The starting design is a 75-residue minibinder that lies against its target, a 4'-phosphopantetheinyl transferase family protein from Flavobacteriaceae. Its first helix makes most of the contacts, the following loop and second helix add others, and an acidic tail reaches across a charged patch. Every structure and binding effect described here is predicted by computation, not measured.

Target: MHTVYILYSTFPESLSSEIYNEYVQFLSEELKEKNKLYKRWEDQHSNLFGKLLLQLGYNKLGYKAYILNKIKYGDNLKPYLEEGIKFNISHSGEYVLCCLSETVKLGIDIEEIKDIGFKDFKQVMNEEQWKNISDAPNPLKQFFTYWVIKESVVKADGRGFSLSLPEIHIFDEKAICKEKTWYLQEIHLAENYKTYVATNVEKVNVELINIDFYNDAEKRNILKKLEKSLDHLKQ

Starting binder: MKKQLSRVKVRIRFRLFLQILYIGVKLKSLSPSIFPASEVTKDPSLSVKESFEQFLKKLKKHGFEFDFDFDFDSV

In silico complex, binder last:
């Protein structure tokens, strides 16, 4: 049985500076410096929480190590860890997600559904997909469904900038691109959001875990877990 | 005069930009057009970061911008 963990959080408002700084201390020095450069509080929080979800998810897999100073980037800017666990981060609106697996290649994408004039993006879909969008009960929602699926596949594949979006063919529970098959699961978080995870293995168990950085009782538990990981680094 | 783009519009356009750079996909005049596709020449030797910097330069040249920070960790 292959298991994929999906940790997610919402950030409906800015944390106080005191609480924000308590969480920020668990970023590596490099990550702290990058986080300071974000201009908007929403981007600061989504960036911070995405990294903390990664560390907490790594610990959920049974590993005690601190790993935020070990993140590497390939030519495609997809972050990865040398130790072979797979992860992928996505955020939109008030949501931030991190999916993780020990063995399964994966990509995750979330988008807040908004009226963006989607008909202006003709080159995103093939002719059959445009027909299905036009015929759908909610064409905007169908556009975002295909868009999110395509993004999750591109991120799972890792060759993102070499993949033609219209050539990603989508069936109910899978997508095919360049003779590769990707298996799709919808994650239901909120009505005005679309979320998909793409995997290279058909039968996966998805464990969806909410982390509430704003709840006082959970904050104490979160900080305790993060402190254990950081103490492990200092050994 | 600045024309503000939302996060998802930037993401879609950047993905299309990459298709021109790395695959050589010929795009007709886009709707909405940010800049002519003919201003973008296939160059698969660029890193994604270098590609994004080129994309931003062209957005600025054509009077487009956005007020959010782009997070590559979520790409």
């Amino acid at each position: 049985m292959h298991t994929v963990y999906i940790l997610y959080s919402t950030f409906p408002e800015s944390l106080s500076s005191e609480i924000y700084n308590e969480y920020v201390q668990f970023l590596s020095e490099e990550l702290k410096e990058k986080n300071k450069l974000y201009k908007r509080w929403e981007d600061q929080h989504s960036n911070l929480f995405g990294k903390l979800l990664l560390q907490l998810g790594y610990n959920k897999l049974g590993y005690k190590a601190y790993i935020l100073n070990k993140i590497k980037y390939g030519d495609n800017l997809k972050p990865y860890l040398e130790e072979g666990i797979k992860f992928n981060i996505s955020h939109s609106g008030e949501y931030v997600l991190c999916c993780l697996s020990e063995t399964v290649k994966l990509g995750i994408d979330i988008e807040e559904i908004k009226d963006i004039g989607f008909k202006d993006f003709k080159q995103v879909m093939n002719e059959e997909q445009w027909k299905n969008i036009s015929d759908a009960p909610n064409p905007l929602k169908q556009f975002f469904t295909y868009w999110v699926i395509k993004e999750s596949v591109v991120k799972a594949d890792g060759r993102g900038f070499s993949l033609s979006l219209p050539e990603i063919h989508i069936f109910d529970e899978k997508a095919i691109c360049k003779e590769k098959t990707w298996y799709l699961q919808e994650i239901h978080l909120a009505e005005n959001y679309k979320t998909y995870v793409a995997t290279n293995v058909e039968k996966v168990n998805v464990e969806l875990i909410n982390i509430d950085f704003y709840n006082d009782a959970e904050k104490r538990n979160i900080l305790k877990k993060l402190e254990k990981s950081l103490d492990h680094l200092k050994q | 005069m600045k024309k503000q783009l939302s996060r998802v519009k930037v993401r879609i356009r950047f993905r299309l930009f990459l298709q021109i750079l790395y695959i050589g996909v010929k795009l007709k005049s886009l709707s909405p057009s940010i800049f002519p596709a003919s201003e973008v020449t296939k160059d698969p030797s660029l890193s994604v970061k270098e590609s994004f910097e080129q994309f931003l330069k062209k957005l600025k040249k054509h009077g487009f911008e956005f007020d959010f920070d782009f997070d590559f960790d979520s790409v």

Each step mutates the working design, the best binder so far, and is compared with it.

## Step 1: Positions 8, 18 and 49

What happens with V to F at position 8, L to A at 18 and K to Q at 49? The variant ranks worse. In the first helix, F8 keeps valine's contacts with the target's E111 and I116 and adds F143, F144 and W147. The binder's I12 loses target F143, however, suggesting that the ring crowds its neighbour. A18 still meets target F161, and Q49 settles against target L77.

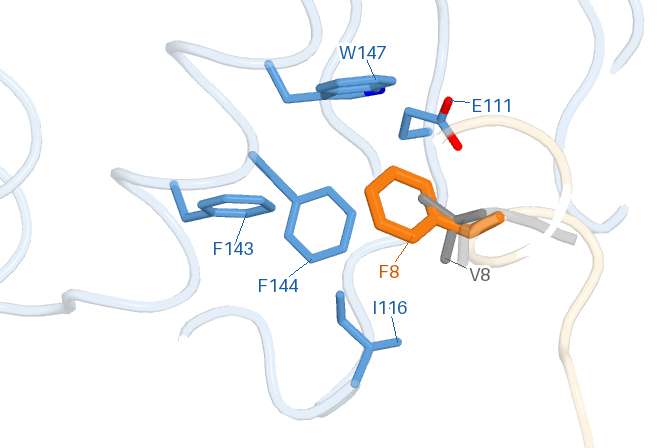
V to F at position 8, with the old side chain gray, the new one orange, and target E111, I116, F143, F144 and W147 blue. In every panel, a dashed line is a polar contact in that particular model; the description keeps to bonds found in a majority of the models.

## Step 2: Positions 32, 48 and 75

How does the binder take P to L at position 32, V to I at 48 and V to S at 75? They are predicted to destabilize the complex greatly, and no reliable placement emerges. Loop residue P32 had rested on target D120, and V48, in the second helix, on target N76, L77 and F161. V75 only grazed the target. Lost loop rigidity or crowding at 48 could be responsible.

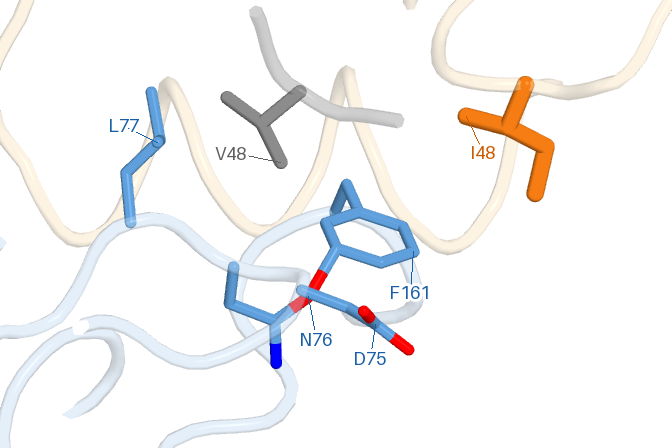
V to I at position 48, laid onto the earlier pose, with target N76, L77 and F161.

## Step 3: Positions 31 and 72

What about S to P at position 31 with F to V at 72? The pair ranks far worse, leaving the binder's placement uncertain. S31 hardly reached target D120, while F72, in the tail, lay against target L77. Proline may distort the loop, or valine may be too short to replace the ring.

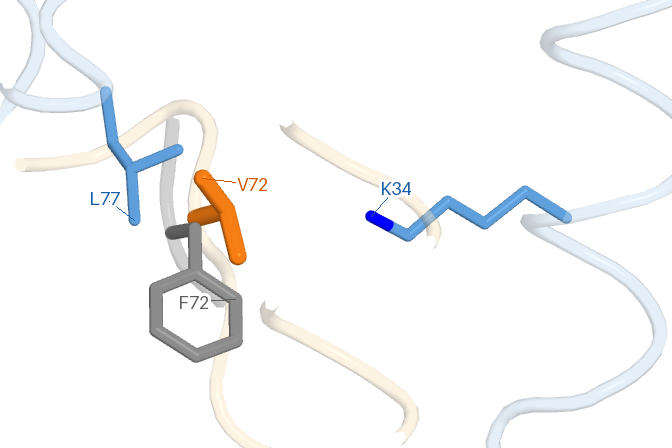
F to V at position 72, with target K34 and L77.

## Step 4: Positions 19, 73 and 75

What follows from Q to N at position 19, D to E at 73 and V to L at 75? The set is predicted to be strongly deleterious. N19 trades contact with target S164 and L165 for a hydrogen bond to the target's L163 backbone. E73 keeps a salt bridge to target K51 and adds K34, but loses the hydrogen bond to target Y73. L75 remains peripheral. These shifts do not readily explain so large a drop.

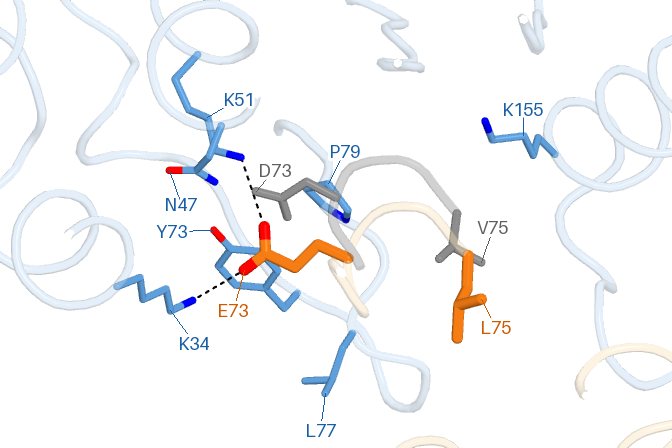
D to E at position 73 and V to L at 75, with target K34, K51, Y73 and K155.

## Step 5: Positions 7, 72 and 73

How do R to F at position 7, F to N at 72 and D to Y at 73 fare? They rank far worse, with no dependable model of the complex. The binder gives up R7's salt bridge to target D43, D73's to target K51, and F72's nonpolar contact with target L77. Any of these losses could matter.

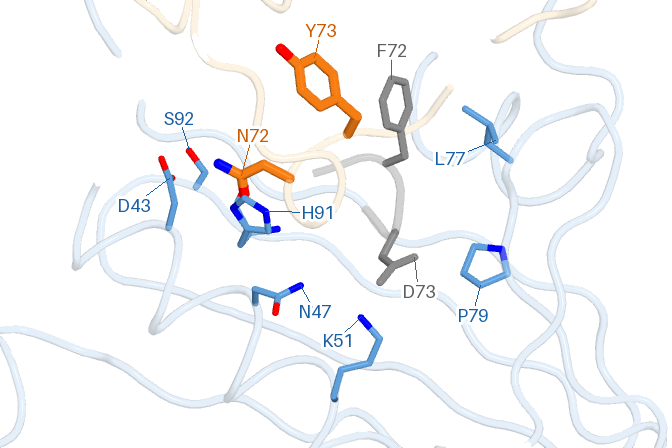
F to N at position 72 and D to Y at 73, laid onto the earlier pose, with target K51, L77 and P79.

## Step 6: Positions 49, 67 and 74

And K to E at position 49, D to Q at 67 and S to V at 74? A large destabilization is predicted, and the binder cannot be placed with confidence. K49 was marginal, but D67 paired with target R40 and S74 hydrogen-bonded to target H91. Glutamine lacks the charge and valine the hydroxyl, which may loosen the tail.

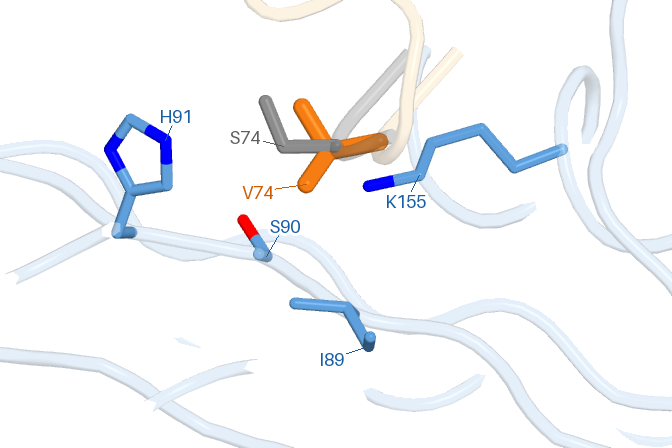
S to V at position 74, with target H91 and K155.

## Step 7: Position 9

What does K to Q at position 9 do? It is predicted to stabilize the complex and enters the working design. Like lysine, Q9 lies against target I116 and F121, but it also hydrogen-bonds to the I116 backbone. A neutral amide plausibly suits this nonpolar spot with an exposed backbone group. Nearby, the binder's R13 gains a salt bridge to target D120.

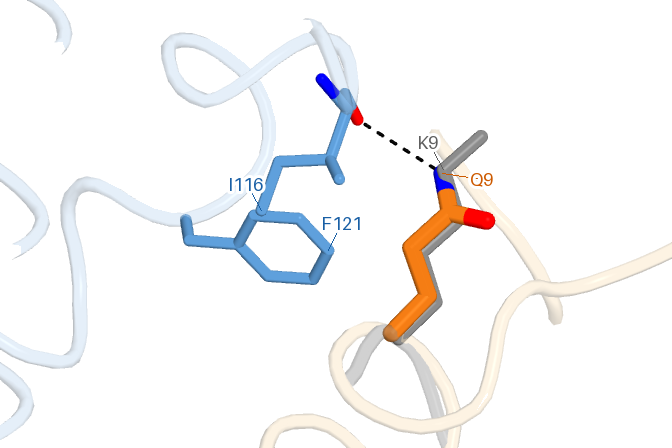
K to Q at position 9, with target I116 and F121.

## Step 8: Positions 19 and 48

What comes of Q to N at position 19 with V to P at 48? The pair is predicted to be neutral and is not kept. N19 gives up side-chain packing against target S164 and L165 but hydrogen-bonds to the backbone of L163 as well as L165. P48 retains target L77 and F161 while losing N76. Gains and losses may cancel.

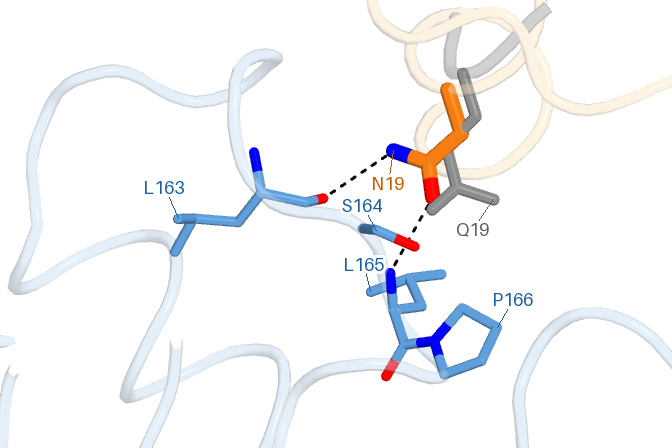
Q to N at position 19, with target L163, S164 and L165.

## Step 9: Positions 16, 69 and 71

What if L becomes A at position 16, and D becomes G at both 69 and 71? The design ranks far worse and has no trustworthy pose. L16 had covered target Q123 and V124, D69 hydrogen-bonded to the backbone of target K39 and R40, and D71 to target H91. The mutations strip away these side chains, and the glycines probably make the tail floppier.

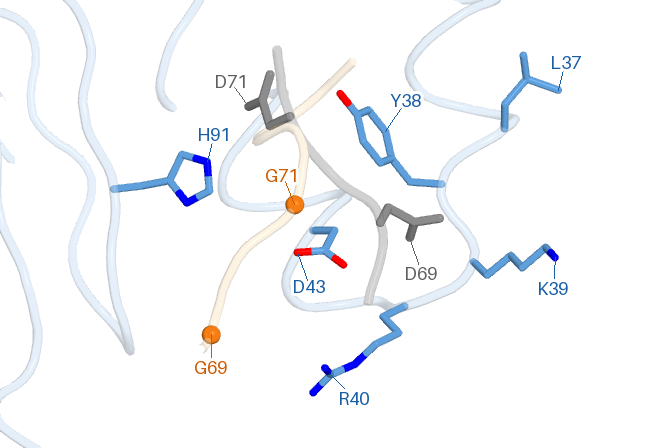
D to G at positions 69 and 71, laid onto the earlier pose, with target K39, R40 and H91.

## Step 10: Positions 13 and 56

How do R to L at position 13 and L to E at 56 compare? Together they are predicted to be beneficial, and both are carried forward. L13 gives up the salt bridge to target D120 but stays on target F121, a natural partner for leucine. Position 56, in the second helix, has no lasting target contact before or after. Neither mutation can be credited alone.

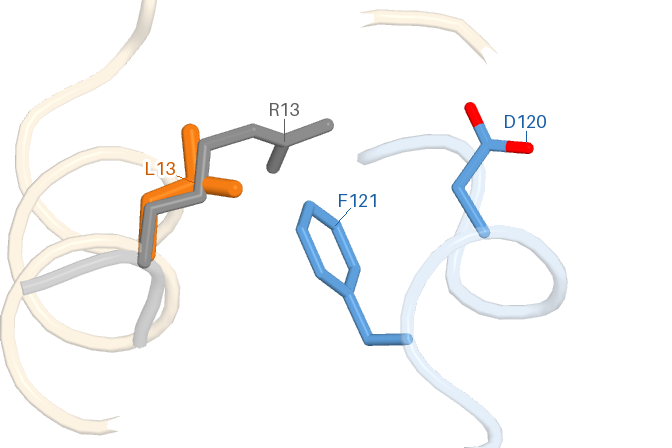
R to L at position 13, with target D120 and F121.

## Step 11: Position 27

What is the effect of L to T at position 27? The design ranks about the same, so leucine stays. Both residues touch target Q123 from the loop, and threonine adds a hydrogen bond to it. That bond may merely replace one that water would supply.

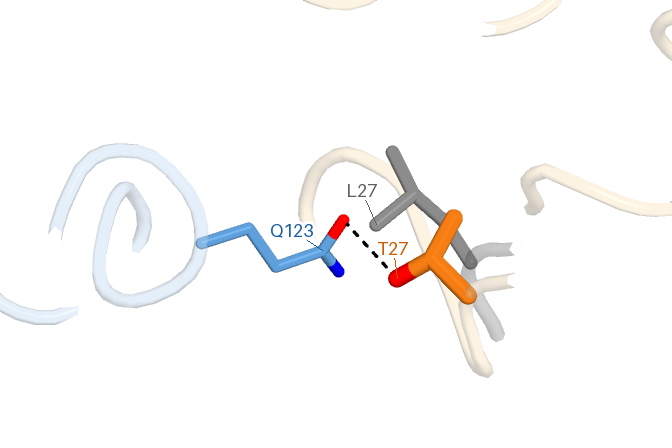
L to T at position 27, with target Q123.

## Step 12: Positions 8 and 69

What about V to Y at position 8 with D to F at 69? The predicted effect is severely deleterious. Y8 adds hydrogen bonds to target S92 and the E112 backbone, but the binder's Q9 loses its hold on target I116. F69 keeps only target Y38, dropping the hydrogen bonds to K39 and D43. As in step 1, a ring at 8 may displace a neighbour, though the tail's losses could equally be to blame.

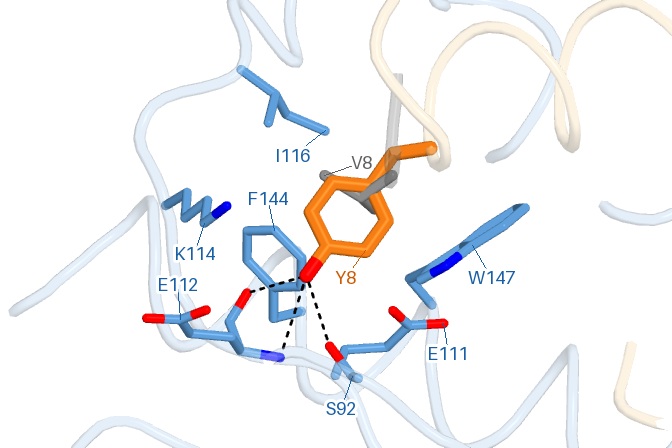
V to Y at position 8, with target S92, E112, I116 and F144.

## Step 13: Position 12

How does I to V at position 12 turn out? It ranks worse. Isoleucine sits among target F121, F143 and W147, whereas valine, one carbon smaller, no longer reaches F143. This aromatic pocket seems to need the fuller side chain.

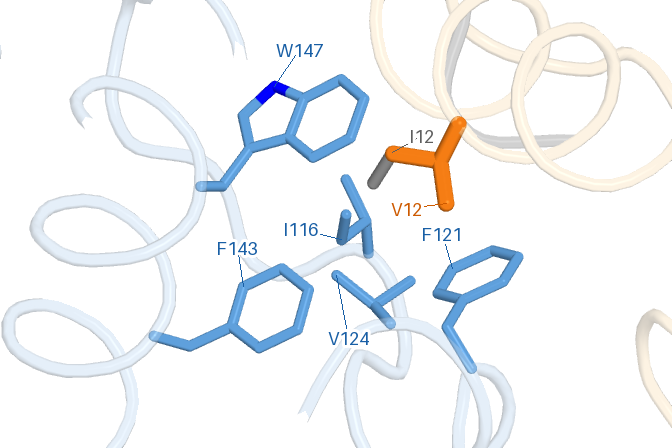
I to V at position 12, with target F121, F143 and W147.

## Step 14: Positions 15 and 18

What happens with R to N at position 15 and L to R at 18? The pair is predicted to destabilize the complex. N15 still touches target L165 but loses the salt bridge to target E151. R18 keeps leucine's contact with target F161, though it brings charge to a nonpolar surface. Either change could be costly.

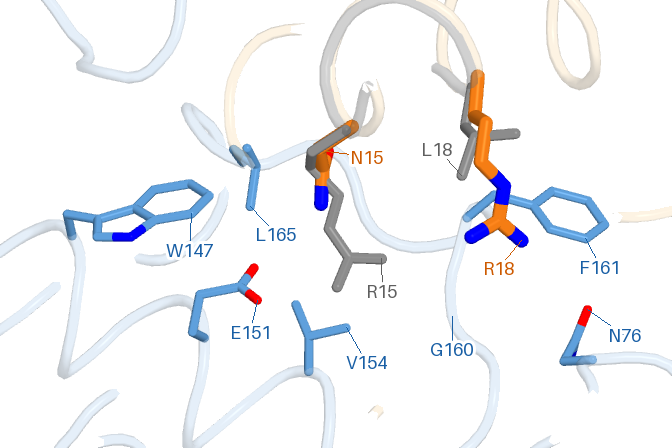
R to N at position 15 and L to R at 18, with target E151, F161 and L165.

## Step 15: Positions 17, 29 and 73

What do F to Y at position 17, S to T at 29 and D to E at 73 bring? The variant ranks better and becomes the working design. Position 17 stays clear of the target, and T29 preserves a backbone hydrogen bond to target Q123. The longer E73 keeps target K51 and P79 while adding packing and a hydrogen bond with target Y73. That reach may help, but the same mutation was in step 4's much poorer set, so its own contribution is unresolved.

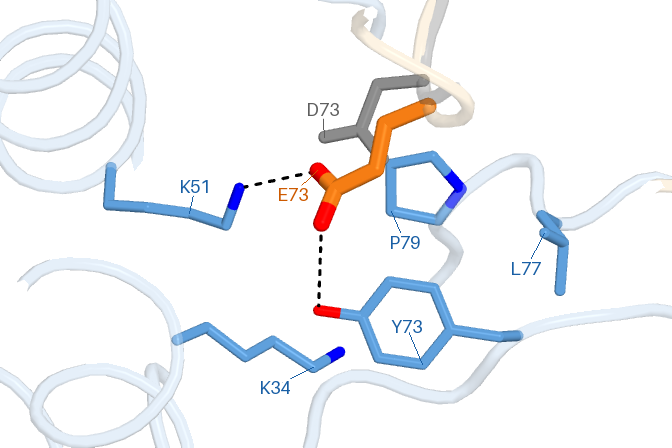
D to E at position 73, with target K51, Y73 and P79.

## Step 16: Position 11

What does R to S at position 11 do? It is predicted to be deleterious. Arginine forms salt bridges with target D109, E111 and E151 and leans on W147, while serine only brushes W147. Pairing with this acidic cluster apparently outweighs arginine's closeness to the like-charged target K155.

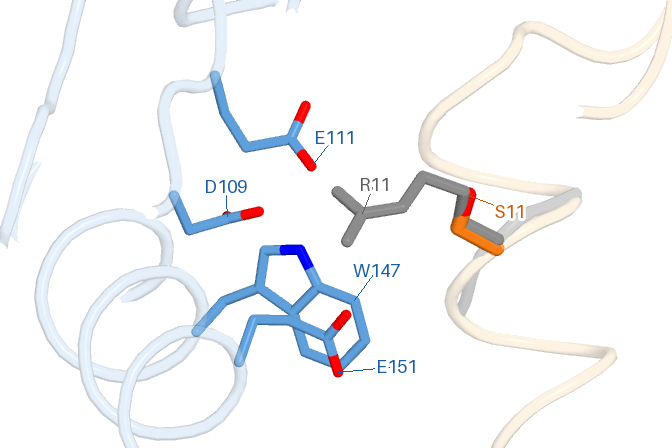
R to S at position 11, with target D109, E111, W147 and E151.

## Step 17: Positions 13 and 33

How do L to F at position 13 and S to D at 33 fare? They rank worse. F13 meets target F121 as leucine did. D33 loses serine's hydrogen bonds to target D120, and the binder's S31 also lets go of D120 and F121. Repulsion between the aspartates is a plausible cause, though the larger ring may contribute.

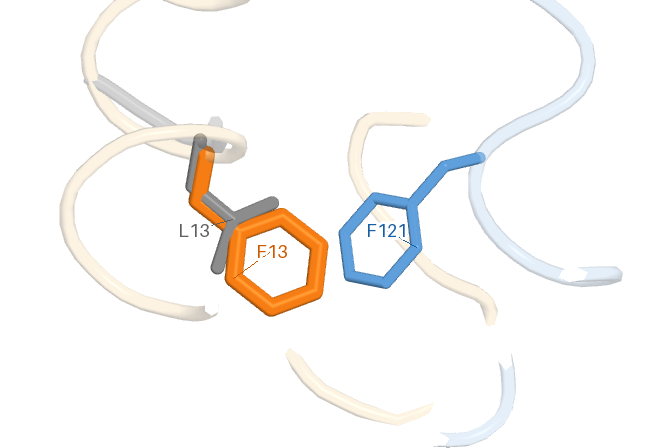
L to F at position 13, with target F121.

## What this target wants

The best design comes from step 15. It carries Q9, L13, Y17, T29, E56 and E73, ranks far better than the start, and has a confidently predicted interface.

Final binder: MKKQLSRVQVRILFRLYLQILYIGVKLKTLSPSIFPASEVTKDPSLSVKESFEQFEKKLKKHGFEFDFDFDFESV

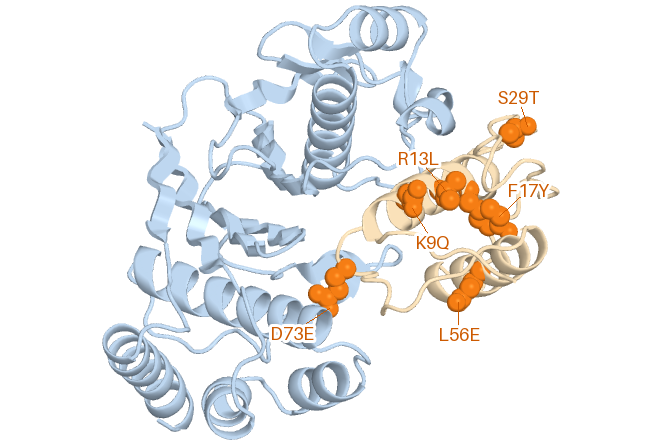
The final complex, with the target pale blue, the binder pale orange, and side chains that differ from the start as orange spheres.

The predictions favor a first helix that matches both charge and shape. Single mutations give the clearest evidence: glutamine at 9 for the target's I116 backbone, arginine at 11 for its acidic cluster, and isoleucine at 12 for its aromatic pocket. Position 27 accepts leucine or threonine.

Combined mutations suggest, less firmly, a compact valine at 8, arginine at 15 for target E151, and leucines at 13, 16 and 18 for target F121, V124 and F161. In the tail, they favor aspartates at 67, 69 and 71 near target R40, K39 and H91, phenylalanine at 72 against target L77, and an acidic residue at 73 for target K51.

The predictions argue against shortening 11 or 12 and, more tentatively, against rings at 8, negative charge beside target D120, and stripping the tail of its polar side chains.